How do you hold on to a surface where greasy and charged side chains sit side by side? The target, a 4'-phosphopantetheinyl transferase family protein from Flavobacteriaceae, poses this problem with a patch of helices and loops that mixes leucines and a phenylalanine with acids and amides. A binder has to cover the hydrocarbon without stranding the polar groups. Ours is a nanobody, and every structure and outcome here is computed rather than measured.

Target: MPLYKTIKPNSYTSIFVWKIEESFDELLENTPLTERSENRLLSMKSELHQRGFLSVRHLLKAAGYNDFDLYYTDNGKPHLKDGNHISITHSFTFSALIISDIEVGIDIEKNREKIKIIQHKFVNFERGFIHEDDD

Starting nanobody: QVKLEESGGGLVQAGRSLRLSCAASEHISSFRFTGWFRQAPGKERESVAVINSSGDSTSYADSVKGRFTISRDNAKKTLYLQMNSLKPEDTAVYYCAALTRTRNYKWSWGQGTQVTVSS

Numbering runs sequentially along each chain, not by an antibody scheme. Each mutant is made from, and compared with, the best design so far, called the reference.

## Mutant 1: Y105W

What would you expect from Y105W? Prediction: much weaker binding.

The binder's Y105, in CDR3, rests against the target's P32 and makes a backbone-to-backbone hydrogen bond with its N30. With tryptophan, no reliable complex emerges. The larger ring may not fit beside this target loop.

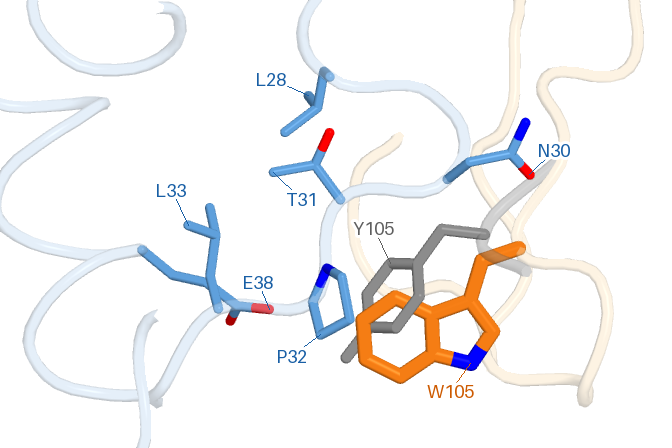
Y105W overlaid on the reference pose near target N30 and P32, with the old side chain gray, the new one orange and target residues blue. Each close-up shows one of several predicted models, with close polar atoms joined by dashes; the text goes by what most predictions agree on, which may be fewer bonds.

## Mutant 2: V50N+N52W

Does V50N+N52W help or hurt? Prediction: it hurts badly.

Both CDR2 residues lie against the target's L42, and the mutant has no dependable pose. An amide at 50 may suit a leucine poorly, or tryptophan may crowd position 52; the pair cannot tell us which.

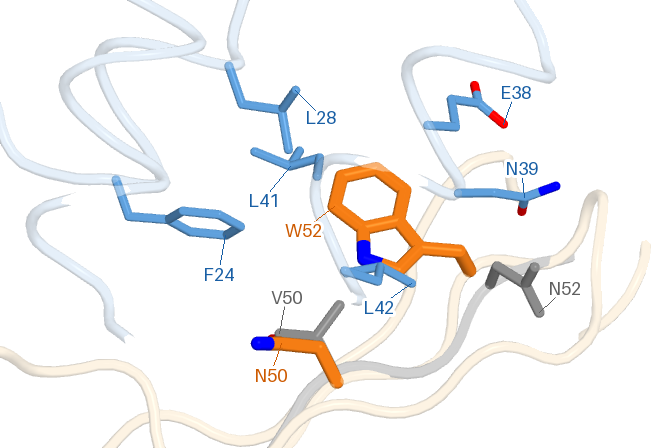
V50N+N52W overlaid on the reference pose near target E38, N39 and L42.

## Mutant 3: V50Q+Y105H

Would V50Q+Y105H make the binder better? Prediction: probably not; it looks far worse.

The binder's contacts with target L42 and P32 change together, and its placement becomes uncertain. Putting a polar group at 50 is again a suspect, but histidine could also be responsible.

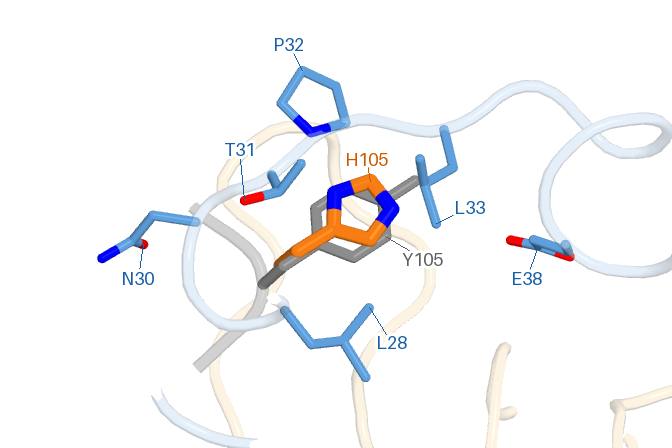
Y105H near target N30, P32 and L33.

## Mutant 4: K106R

Is binding stronger or weaker with K106R? Prediction: neither; about equal.

In CDR3, K106 leans on the target's E29, which arginine only grazes. The positive charge remains and neither forms a salt bridge there, so the exact side chain seems to matter little. Lysine stays.

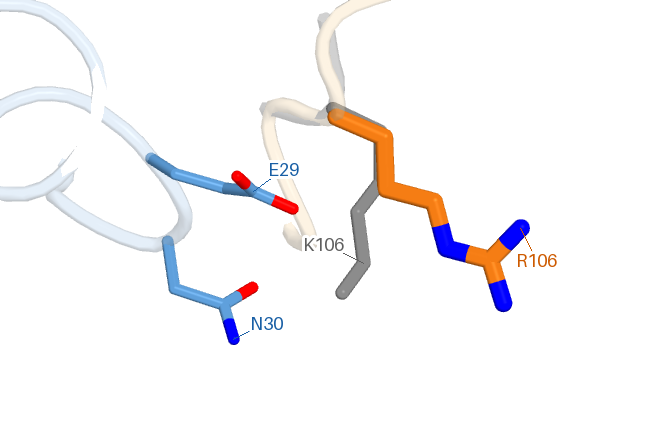
K106R beside target E29 and N30.

## Mutant 5: N104F+W107F

Is the N104F+W107F version a better binder than the reference? Prediction: no, a far poorer one.

In CDR3, N104 hydrogen-bonds to the target's N30, backbone to backbone. W107 covers the target's D25, L28 and E29 and hydrogen-bonds to the D25 backbone. The mutant finds no convincing pose. Phenylalanine lacks tryptophan's breadth and ring NH, a plausible loss, though N104F may contribute.

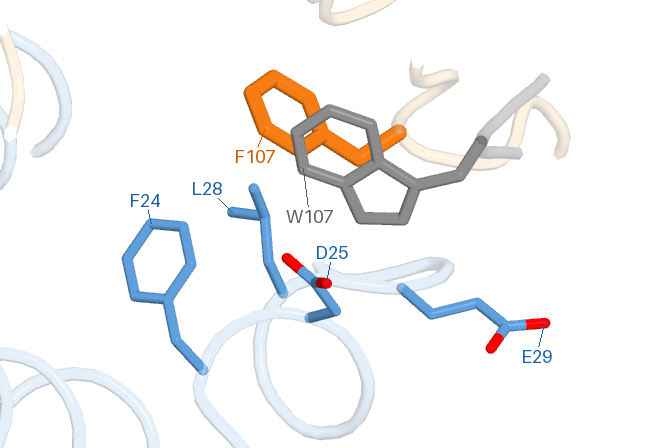
W107F near target F24, D25, L28 and E29.

## Mutant 6: F33Y+Y105V

What should we expect from F33Y+Y105V? Prediction: much weaker binding.

The binder's F33, in CDR1, nestles among the target's L28, E38, L41 and L42. The mutant cannot be placed with confidence. A hydroxyl may be unwelcome among those leucines, but valine at 105, with its branch close to the backbone, could also disturb CDR3.

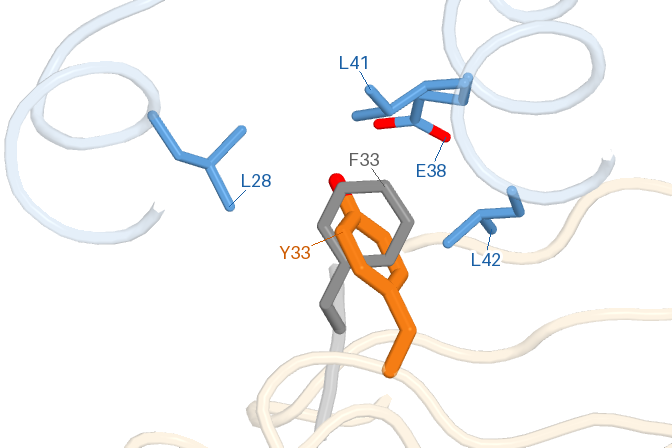
F33Y among target L28, E38, L41 and L42.

## Mutant 7: Y105N

Does Y105N help or hurt? Prediction: neither.

Asparagine gives up the packing on target P32 but keeps the backbone bond to target N30 and adds another hydrogen bond to that residue. The binder's N104 loses its bond to N30, while the W107 backbone gains one to target E29. The ring thus seems dispensable when hydrogen bonds compensate. With no net gain, tyrosine stays.

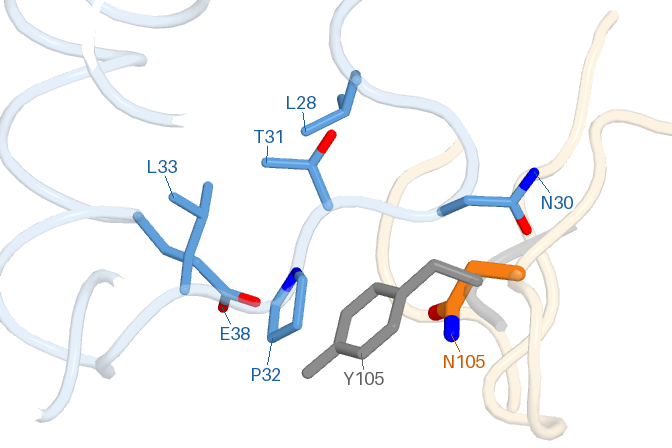
Y105N near target N30 and P32.

## Mutant 8: S57F

Would S57F improve the binder? Prediction: probably not; it looks far worse.

The small S57, in CDR2, touches the target's L42. Phenylalanine might seem a natural partner for leucine, yet no trustworthy complex results. There may be too little room for a ring.

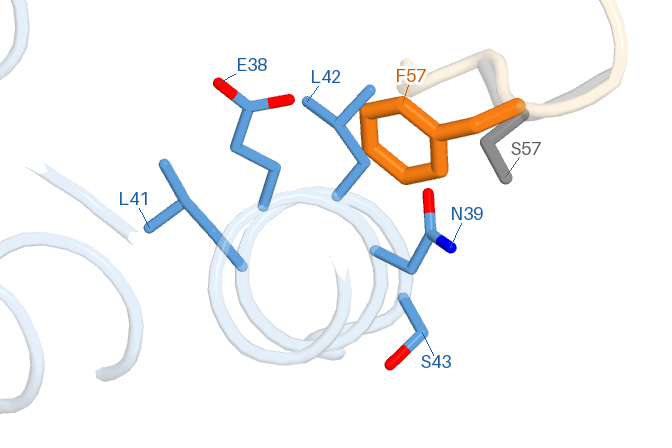
S57F overlaid on the reference pose near target N39, L42 and S43.

## Mutant 9: S57P

Stronger or weaker with S57P? Prediction: much weaker.

The same contact with target L42 gives way to an uncertain pose. Proline is compact, but it constrains the backbone and removes its NH. Like phenylalanine, it also lacks a hydroxyl, so this spot may need something small and polar.

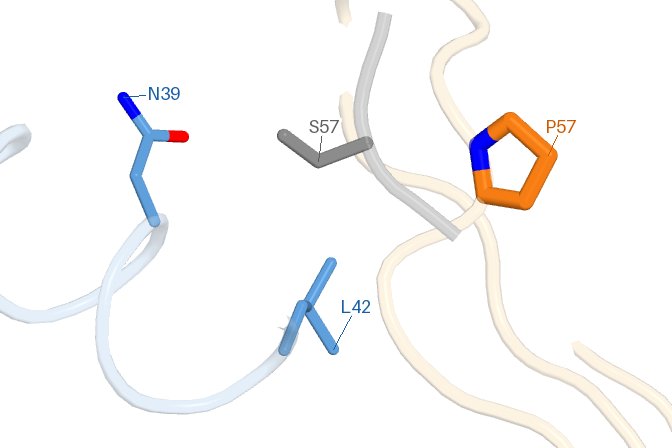
S57P overlaid on the reference pose beside target N39 and L42.

## Mutant 10: F33A

Does the F33A version bind better than the reference? Prediction: no, far worse.

Alanine removes the ring that spans the target's L28, L41 and L42, and no credible pose remains. Because this mutation comes alone, it is good evidence that position 33 matters, probably as a hydrophobic anchor.

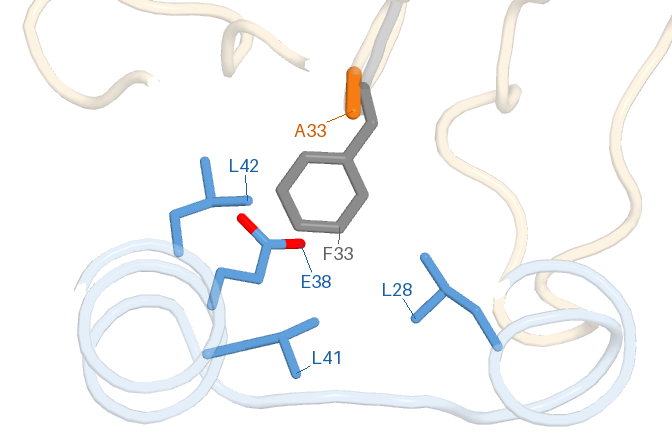
F33A overlaid on the reference pose among target L28, E38, L41 and L42.

## Mutant 11: N104E+W107K

What would you expect from N104E+W107K? Prediction: much weaker binding.

Lysine at 107 might seem to suit the target's acidic D25 and E29, but it cannot cover target L28 as a broad ring does. Glutamate at 104, beside target N30, also brings negative charge toward an acidic region. Either could explain why no clear pose is found.

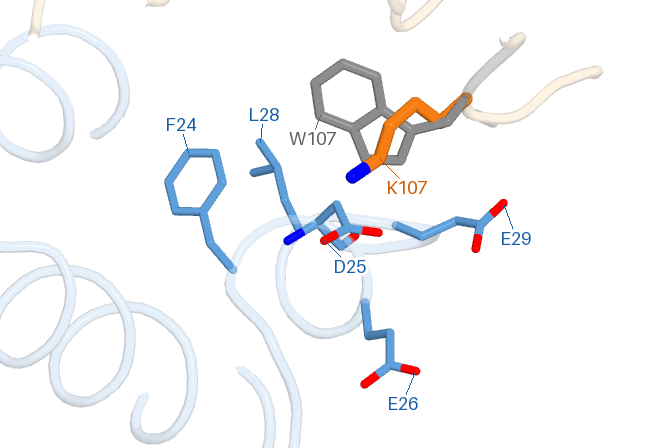
W107K overlaid on the reference pose near target D25, L28 and E29.

## Mutant 12: R32M+S59V

Does R32M+S59V help or hurt? Prediction: it hurts greatly.

The binder's R32, in CDR1, forms a salt bridge with target E38 and a hydrogen bond to the target's L33 backbone. S59, in CDR2, touches target L42 and hydrogen-bonds to target Q50. The mutant has no settled pose. Neither nonpolar side chain can make those bonds, though their separate costs are unknown.

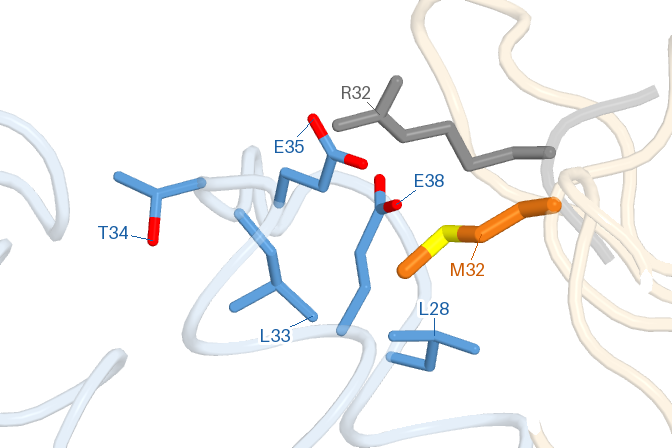
R32M near target L33, E35 and E38.

## Mutant 13: N52L+R101Y

Would N52L+R101Y make the binder better? Prediction: probably, yes.

Where N52 touches target L42, leucine packs against target E38. In CDR3, R101 has no steady contact, and tyrosine just brushes E38. The binder's S57 gains a hydrogen bond to target N39, and the W107 backbone gains one to target E29. The interface may be seating more snugly, but neither mutation can claim the credit alone. Both are carried into the new reference.

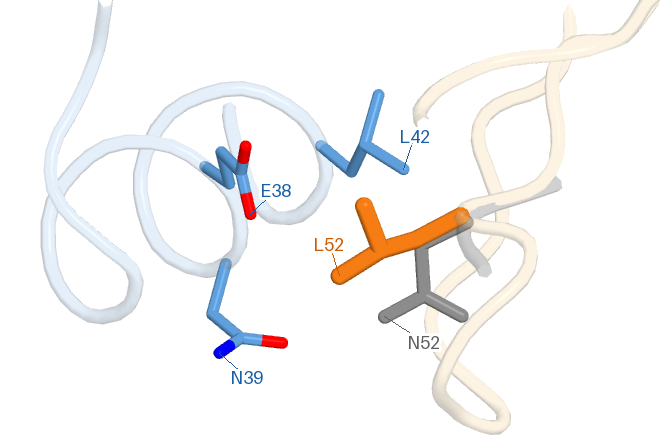
N52L near target E38, N39 and L42.

## Mutant 14: Y101R+W107H

Stronger or weaker with Y101R+W107H? Prediction: much weaker.

Restoring arginine removes a faint contact with target E38, while histidine shrinks the ring lying over target D25, L28 and E29. No reliable pose survives. Arginine is tolerated in the starting design, so suspicion falls on losing W107, although that change is never made alone.

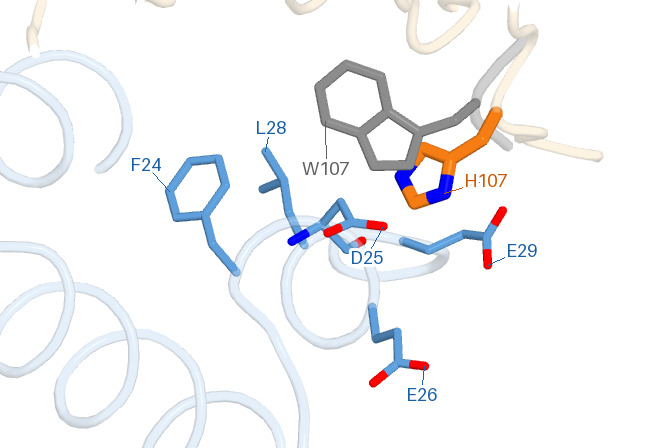
W107H overlaid on the reference pose near target D25, L28 and E29.

## Mutant 15: T34L

Is the T34L version a better binder than the reference? Prediction: yes, it is.

Neither threonine nor leucine at this CDR1 position makes steady contact with the target. Elsewhere, the binder's L52 now reaches target L42, while its framework S47 loses a hydrogen bond to target E47. The effect appears indirect, perhaps through packing within the nanobody next to F33. T34L joins the reference.

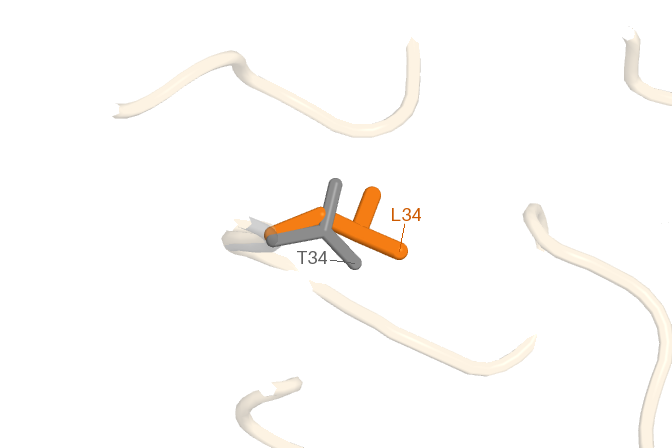
T34L, with no target residue close enough to be drawn.

## Mutant 16: L52H+S59K

What should we expect from L52H+S59K? Prediction: much weaker binding.

Histidine at 52 keeps touching target E38 and hydrogen-bonds to it, but leaves target L42. Lysine at 59 trades the hydrogen bond with target Q50 for a salt bridge to target E47, and lies against the target's F24, L42 and Q50. The binder's S47 regains its bond to E47. However, the binder's F33 loses target L41, and its V50 loses target F24 and L42. The new polar contacts apparently cannot repay the lost hydrophobic packing.

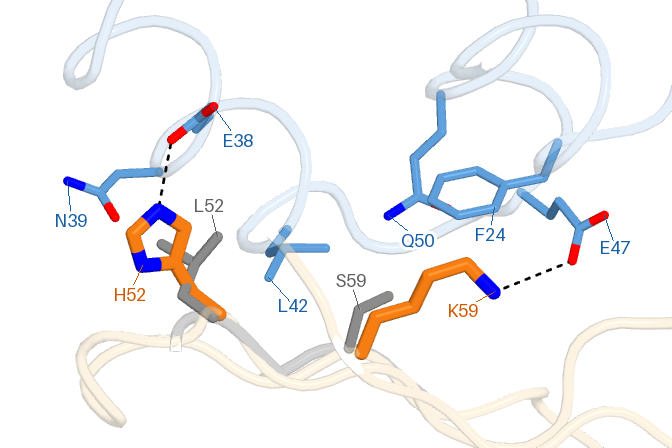
L52H+S59K near target F24, E38, L42, E47 and Q50.

## What the target asks of a binder

The best design is mutant 15, carrying T34L+N52L+R101Y. It is predicted to bind better than the start, with moderate confidence in the modelled interface.

Final nanobody: QVKLEESGGGLVQAGRSLRLSCAASEHISSFRFLGWFRQAPGKERESVAVILSSGDSTSYADSVKGRFTISRDNAKKTLYLQMNSLKPEDTAVYYCAALTYTRNYKWSWGQGTQVTVSS

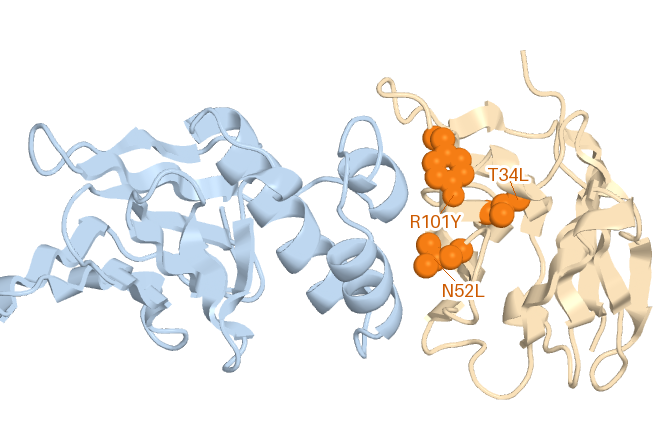
The final complex, target pale blue and binder pale orange, with side chains that differ from the start as orange spheres.

The predictions favor a hydrophobic centre: binder F33 among the target's L28, L41 and L42, with V50 and L52 closing over L42. They also favor keeping tryptophan at 107 across target D25, L28 and E29, although its replacements all come paired with other mutations. Leucine at 34 appears to help indirectly, and tyrosine at 101 is supported only together with L52.

Around that centre, the favored design matches polar partners: binder R32 with target E38, framework R45 with target D25, and small serines at 57 and 59 with target N39 and Q50. Position 105 accepts tyrosine or asparagine, both keeping the backbone bond to target N30, and 106 accepts lysine or arginine.

The predictions argue against shrinking F33, putting tryptophan at 105, or placing phenylalanine or proline at 57. More tentatively, they discourage amides at 50 and any new salt bridge or hydrogen bond that costs packing on the target's leucines.